Sequence edits to a minibinder against a Pantoea LprI family protein

The binder covered a largely helical surface of its target, a lysozyme inhibitor LprI family protein from Pantoea, where aliphatic and aromatic side chains lay among polar and charged ones. All structures and binding effects were predicted, not measured, and may be mistaken.

The target sequence was: MYGSQKKLGEQYAGIVVDTQRNWLKFRDGQCHLEAFAAKEGSNPYDFTTNLCIYRMDTERTAVLKLLPY

The starting design, an 84-residue minibinder, was: NPKLDALEAQVKREQQEMVDALRNAGIPERYVPVVQGIAEAILVTVELLRPAEKRITEEELDADIAQLKRDLQGAPNFARIALQ

Predicted starting complex, target first:
Amino acid sequence: MYGSQKKLGEQYAGIVVDTQRNWLKFRDGQCHLEAFAAKEGSNPYDFTTNLCIYRMDTERTAVLKLLPY
Amino acid sequence: NPKLDALEAQVKREQQEMVDALRNAGIPERYVPVVQGIAEAILVTVELLRPAEKRITEEELDADIAQLKRDLQGAPNFARIALQ
Repeated sequence: MYGSQKKLGEQYAGIVVDTQRNWLKFRDGQCHLEAFAAKEGSNPYDFTTNLCIYRMDTERTAVLKLLPY
Repeated sequence: NPKLDALEAQVKREQQEMVDALRNAGIPERYVPVVQGIAEAILVTVELLRPAEKRITEEELDADIAQLKRDLQGAPNFARIALQ
């Protein structure tokens, strides 16, 4: 799977990394929105945030596995 | 890259340790995938970074690693909260 990134060249690899970094920022923002009603650092905040991270990470991993890299 | 190798080893080790701890504490099995899913996403990101390391600075790599370690630390907190 990840060997395909070398096959497509270093330009492709750079785009994938940049996209993943941007996606992580998006994920953090989305999970902050979902946990917004709870106090930051509280147990309800952390519980909601981690479930959101799990959901979004699982979906993202499936998408990344489909990339030609 | 030794920094990515170290992170990969840490994630694999800590993933198994966290799963074992959840099972030993009696946490419902439906929560084990939370730890496994977060750990898998980190490992996929590490593999994306390896071929791109010439295109990123050492400071960017350190920042990426720090972010991934923060994600890893969230899984134990979730487990502890779920017990309450």

Each variant was made from the parent sequence, meaning the best design up to that point, and was compared with it. All edits were in the binder. The starting design could not be placed reliably on the target.

Relative to the starting design, histidine in place of Phe78, in helix 3, was predicted to bind worse. The edit exchanged a hydrophobic ring for a smaller, more polar one. Neither design had a dependable position on the target, so contacts could not explain the difference. Phe78 was kept.

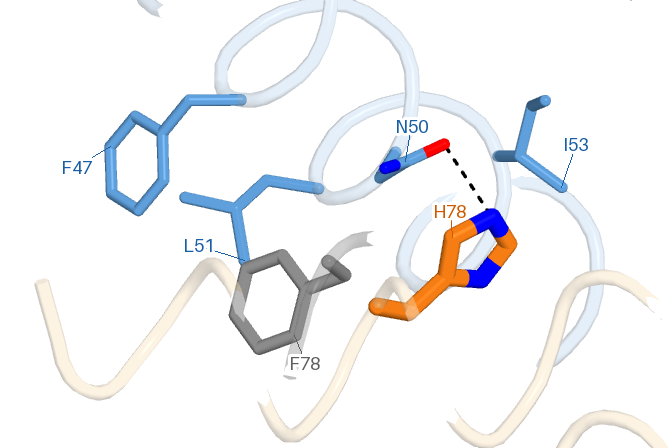
Histidine in place of Phe78, with the old side chain in gray, the new one in orange, and target Phe47, Asn50, Leu51 and Ile53 in blue. These views use one predicted model apiece and draw its polar contacts as dashes; the description keeps to bonds found in a majority of the models.

With glycine in place of Lys54, in helix 2, the modelled grip on the target tightened greatly. The binder now took up a defined position, with Gly54 just grazing target Glu10. So light a contact hardly accounted for the gain; removing the long side chain, or freeing the backbone, may have let this end of the helix settle against the target. This variant became the parent sequence.

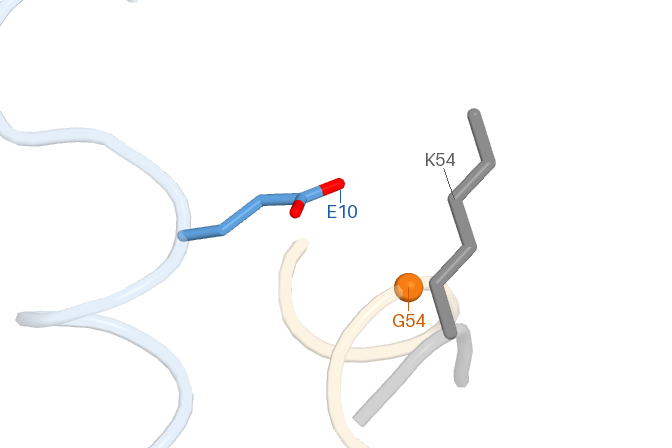
Glycine in place of Lys54, shown with target Glu10.

The predicted consequence of asparagine in place of Ala82, in helix 3, was greatly weakened binding. Ala82 had lightly touched target Phe47, and the variant had no reliable placement. A larger, polar amide may have been hard to accommodate beside that aromatic ring. The edit was dropped.

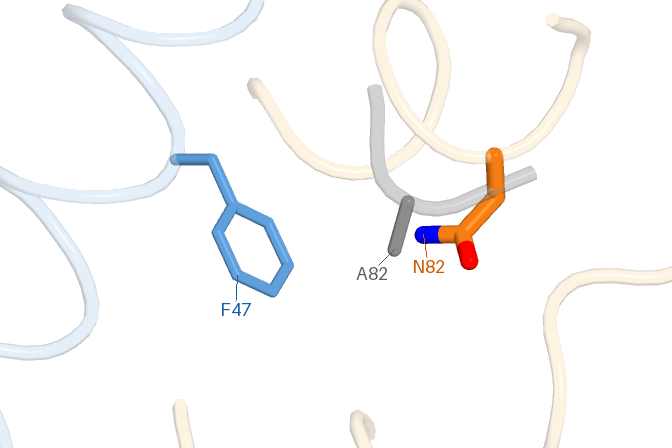
Asparagine in place of Ala82, shown with target Phe47.

Four edits in helix 2, glutamine in place of Gly37, asparagine in place of Val44, glycine in place of Glu47 and phenylalanine in place of Arg55, were predicted to impair binding severely. Val44 had rested against target Leu64, and Arg55 against target Glu10, Gln11 and Gly14. Gly37 and Glu47 had only brushed target Tyr54 and Tyr69, respectively. The variant formed no well-defined complex and was discarded. A polar group facing leucine or a helix-loosening glycine could have contributed, but no edit was isolated.

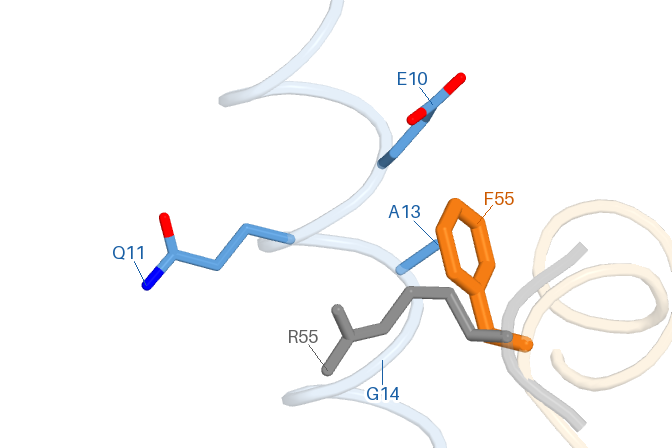
Phenylalanine in place of Arg55, shown with target Glu10, Gln11, Ala13 and Gly14.

For valine in place of Leu49, in helix 2, the prediction was that binding went sharply down. Leu49 had packed against target Val17, whereas the variant's position was uncertain. Valine is also hydrophobic, but its shorter reach and poorer fit to a helix may have undermined that contact. Leu49 was retained.

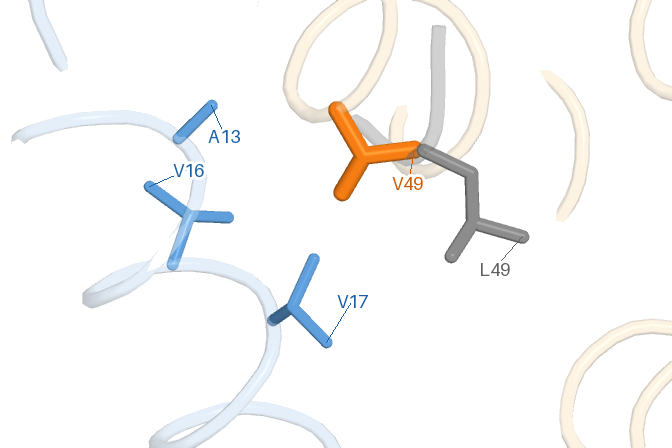
Valine in place of Leu49, shown with target Ala13, Val16 and Val17.

Relative to the parent sequence, a variant with asparagine in place of Val44, histidine in place of Thr45, leucine in place of Ala52 and tryptophan in place of Asp64 was expected to bind far worse. In helix 2, Val44 had met target Leu64, Thr45 had hydrogen-bonded to target Gln20, and Ala52 had sat against target Ala13 and Val17. Asp64, in helix 3, had formed a salt bridge with target Arg21. No trustworthy complex remained, and the set was dropped. Crowding or the lost charge pair may have mattered, although the four effects could not be separated.

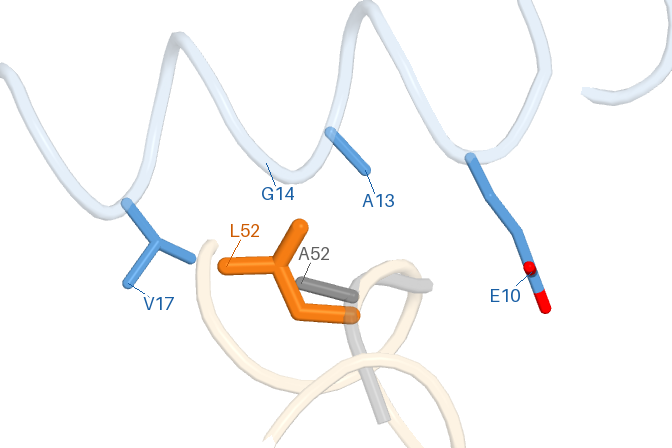
Leucine in place of Ala52, with the variant laid onto the earlier design's pose beside target Glu10, Ala13, Gly14 and Val17.

With alanine in place of Ile38, methionine in place of Leu49, proline in place of Glu60 and alanine in place of Asp64, the computed grip loosened greatly. In helix 2, Ile38 had covered target Ile53 and Tyr54, and Leu49 target Val17. In helix 3, Glu60 had grazed target Arg21, the salt-bridge partner of Asp64. The variant could not be placed with confidence and was set aside. Reduced hydrophobic packing, a missing charge pair and a proline within a helix were all possible causes.

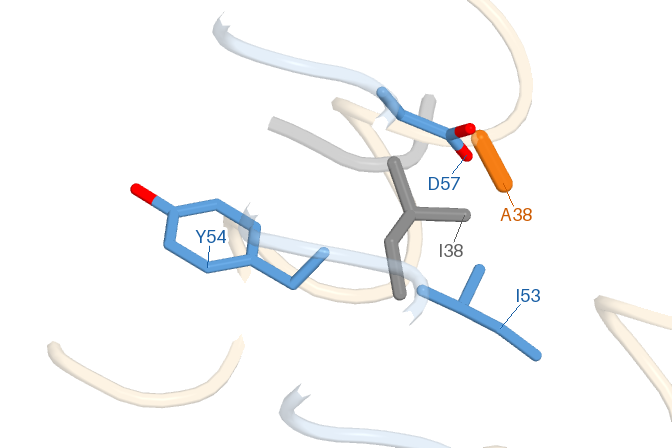
Alanine in place of Ile38, shown with target Ile53, Tyr54 and Asp57.

The modelled consequence of glutamate in place of Leu48, in helix 2, was much weaker binding. Leu48 had nestled among target Val16, Gln20 and Leu64, and the variant lost its defined position. Burying a carboxylate in this mostly hydrophobic patch was probably costly, because the charge would have to shed its surrounding water. Leu48 stayed.

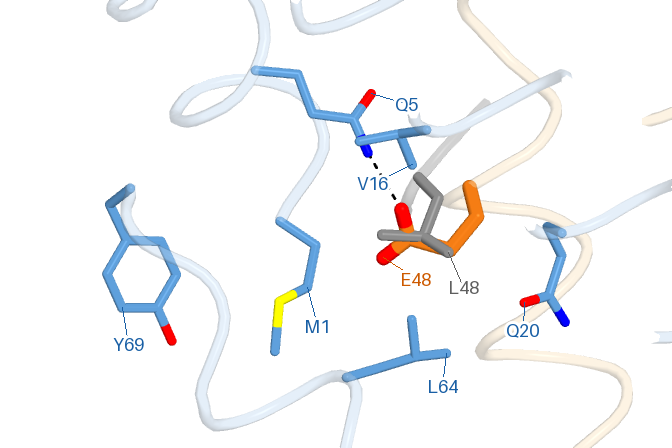
Glutamate in place of Leu48, shown with target Met1, Gln5, Val16, Gln20, Leu64 and Tyr69.

Methionine in place of Glu40, in helix 2, was predicted to impair binding severely. Glu40 had formed a salt bridge with target Lys65, and the variant had no dependable placement. Methionine has comparable length but no charge, which suggested that the acidic group was what mattered. Glu40 was kept.

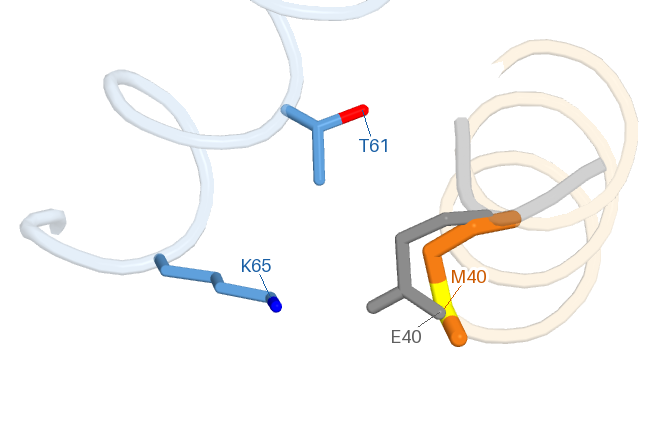
Methionine in place of Glu40, shown with target Thr61 and Lys65.

For proline in place of Gly74, in helix 3, computed binding fell steeply. The backbone of Gly74 had hydrogen-bonded to target Asn50, whereas the variant gave no convincing complex. Proline lacks a backbone amide hydrogen and tends to bend helices, and either property could have spoiled this close approach. The edit was not carried forward.

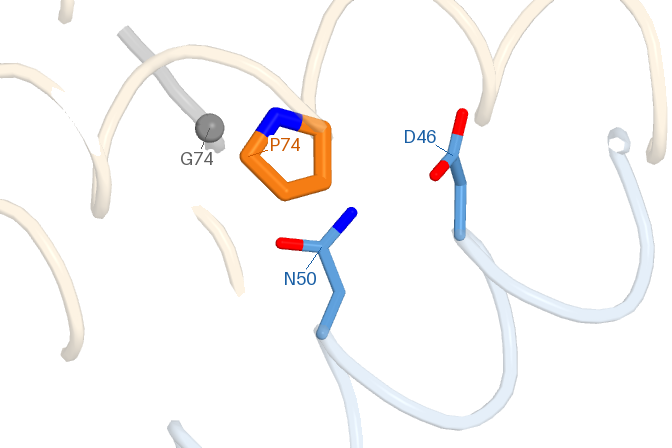
Proline in place of Gly74, shown with target Asp46 and Asn50.

Relative to the parent sequence, alanine in place of Pro51, in helix 2, was predicted to bind far better. Pro51 had contacted target Ala13 and Tyr69, and alanine kept only Tyr69. Elsewhere, Val44 gained packing against target Thr61, and Leu48 exchanged target Leu64 for Val17. Thr45 lost its hydrogen bond to target Gln20, and Ala52 its packing against target Val17. These scattered shifts suggested that a more regular helix had seated itself differently once the proline was gone. The variant became the parent sequence.

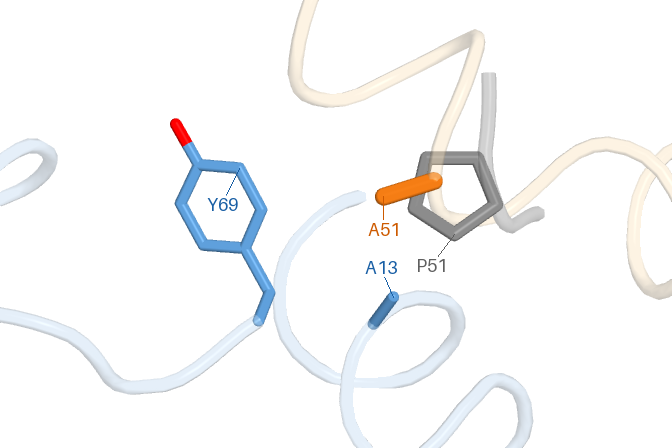
Alanine in place of Pro51, shown with target Ala13 and Tyr69.

With histidine in place of Thr45, in helix 2, the modelled grip tightened. Threonine by now scarcely reached target Gln20, while histidine packed against it, its larger polar ring probably spanning the gap. The edit was carried forward. It had also been part of an unfavorable four-edit variant of an earlier parent sequence, a reminder that a group's outcome need not apply to each member.

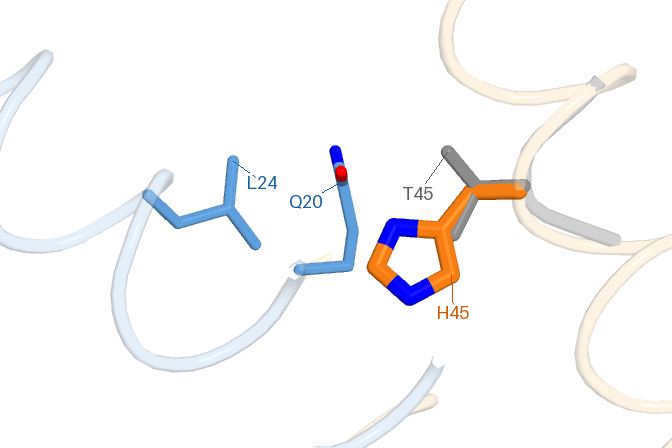
Histidine in place of Thr45, shown with target Gln20 and Leu24.

The predicted consequence of lysine in place of Pro33, methionine in place of Arg55, glutamine in place of Glu60 and arginine in place of Pro76 was strengthened binding. In helix 2, position 33 still only brushed target Tyr54, and Met55 covered target Glu10, Gln11 and Gly14 as arginine had. In helix 3, Gln60 turned a glancing contact with target Arg21 into packing, while position 76 made no consistent contact before or after. Binder Asp71 came close to the like-charged target Asp57, and binder Asn77 lost its packing against target Asp46. Removing two helical prolines or improving the fit at Arg21 may have outweighed those costs, but no single edit could be credited. All four entered the parent sequence.

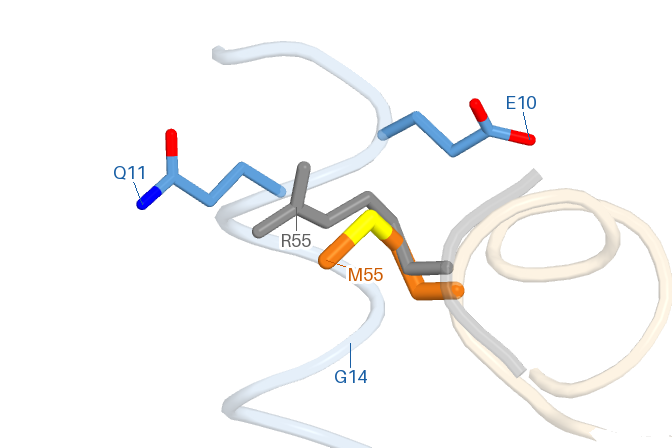
Methionine in place of Arg55, shown with target Glu10, Gln11 and Gly14.

Alanine in place of Glu53, in helix 2, was expected to make little difference to binding. Both residues only skimmed target Glu10, so this side chain probably contributed little to the interface. The parent sequence kept Glu53.

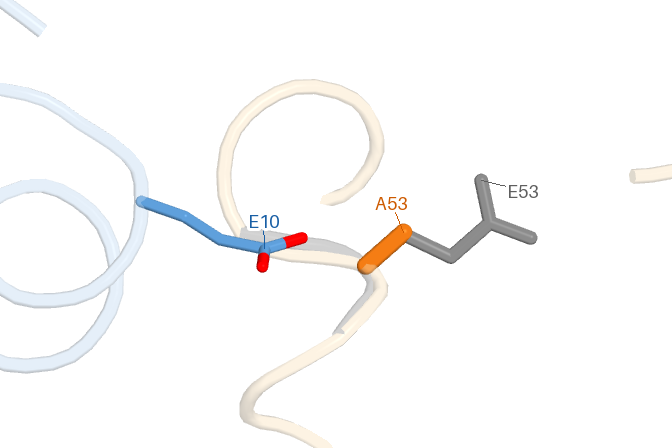
Alanine in place of Glu53, shown with target Glu10.

For histidine in place of Asp64, in helix 3, predicted binding went down. The salt bridge to target Arg21 gave way to a hydrogen bond with the backbone of target Val17 and packing against Val17, Gln20 and Arg21. Binder Met55 and Ile56 gained contacts with target Ala13 and Val17, respectively, but Leu48 and Leu49 lost target Val17, and Ala52 lost target Ala13. The new contacts apparently did not repay the lost charge pair and disturbed packing, and Asp64 was retained.

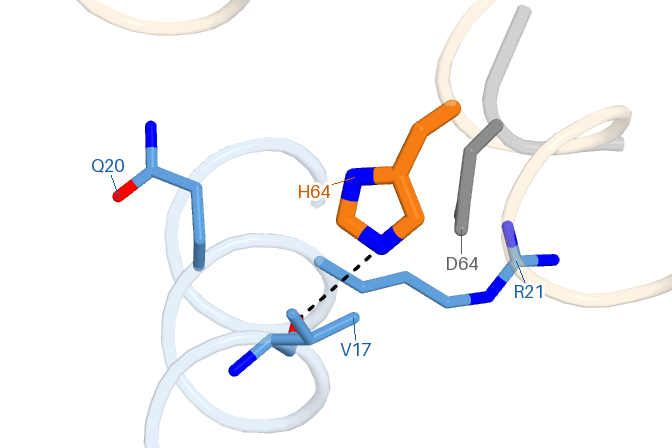
Histidine in place of Asp64, shown with target Val17, Gln20 and Arg21.

Relative to the parent sequence, leucine in place of Met55, in helix 2, was predicted to bind about equally well. Leucine still lay against target Glu10 and Gln11 but no longer against Gly14, while binder Ile56 picked up target Val17. These small changes may have offset each other. Met55 stayed.

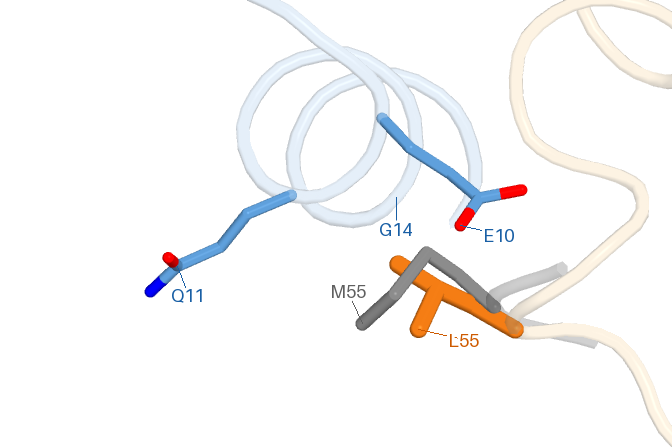
Leucine in place of Met55, shown with target Glu10, Gln11 and Gly14.

With glutamate in place of Lys33, tryptophan in place of His45, isoleucine in place of Leu48 and aspartate in place of Gly54, all in helix 2, the computed grip loosened. Position 33 still grazed target Tyr54, and Trp45 reached target Val17 as well as Gln20. Ile48, however, met only target Leu64, where leucine had spanned target Val16, Val17, Gln20 and Tyr69. Asp54 made no lasting contact, where the glycine backbone had hydrogen-bonded to target Glu10. Binder Val44 also lost target Leu64, and Met55 lost target Gln11 and Gly14. Altered branching at position 48 or repulsion between Asp54 and target Glu10 may have contributed, though neither was tested alone. The set was dropped.

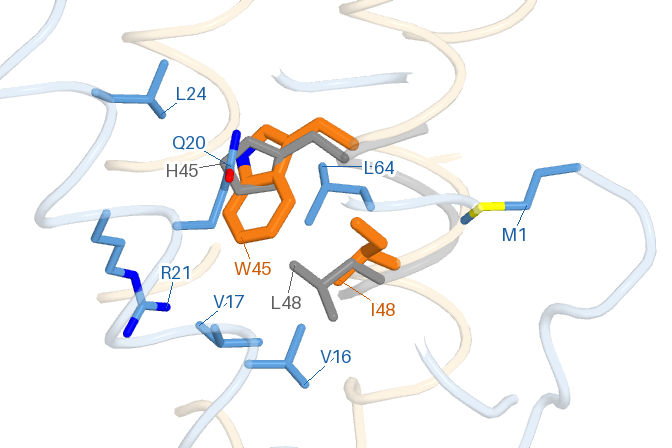
Isoleucine in place of Leu48 and tryptophan in place of His45, shown with target Met1, Val16, Val17, Gln20, Arg21, Leu24 and Leu64.

The best design overall carried Lys33, His45, Ala51, Gly54, Met55, Gln60 and Arg76. It had a confidently modelled interface and was predicted to bind far better than the starting design.

Its sequence was: NPKLDALEAQVKREQQEMVDALRNAGIPERYVKVVQGIAEAILVHVELLRAAEGMITEEQLDADIAQLKRDLQGARNFARIALQ

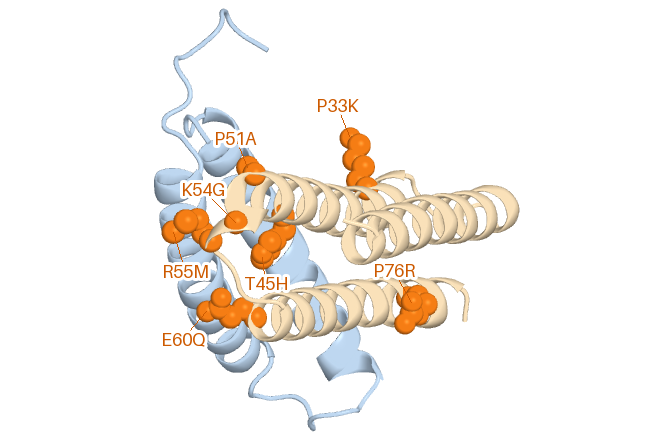
The whole final complex, with the target in pale blue, the binder in pale orange and the side chains that differ from the start as orange spheres.

Taken together, the predictions favored a binder that presented a hydrophobic stripe along helix 2. Ile38 met target Ile53 and Tyr54, Val44 met target Thr61 and Leu64, and leucines at 48 and 49 covered the patch around target Val16 and Val17. Single edits supported both leucines, whereas Ile38 and Val44 were changed only in groups. The same helix did better with histidine at 45 against target Gln20, alanine at 51 against target Tyr69, and glycine at 54 beside target Glu10. Position 53 tolerated alanine, and position 55 accepted methionine or leucine. On helix 3, the predictions favored glycine at 74 next to target Asn50 and phenylalanine at 78 against target Phe47, Asn50 and Leu51.

They also favored acidic side chains opposite the target's basic ones, with Glu40 facing target Lys65 and Asp64 facing target Arg21; the salt bridge from Asp71 to target Arg27 was not tested. The changes to avoid, by these predictions, were removing the charge at 40 or 64, burying an acid at 48, shortening the leucine at 49, placing proline at 51 or 74, restoring lysine at 54, and making 78 or 82 more polar beside target Phe47.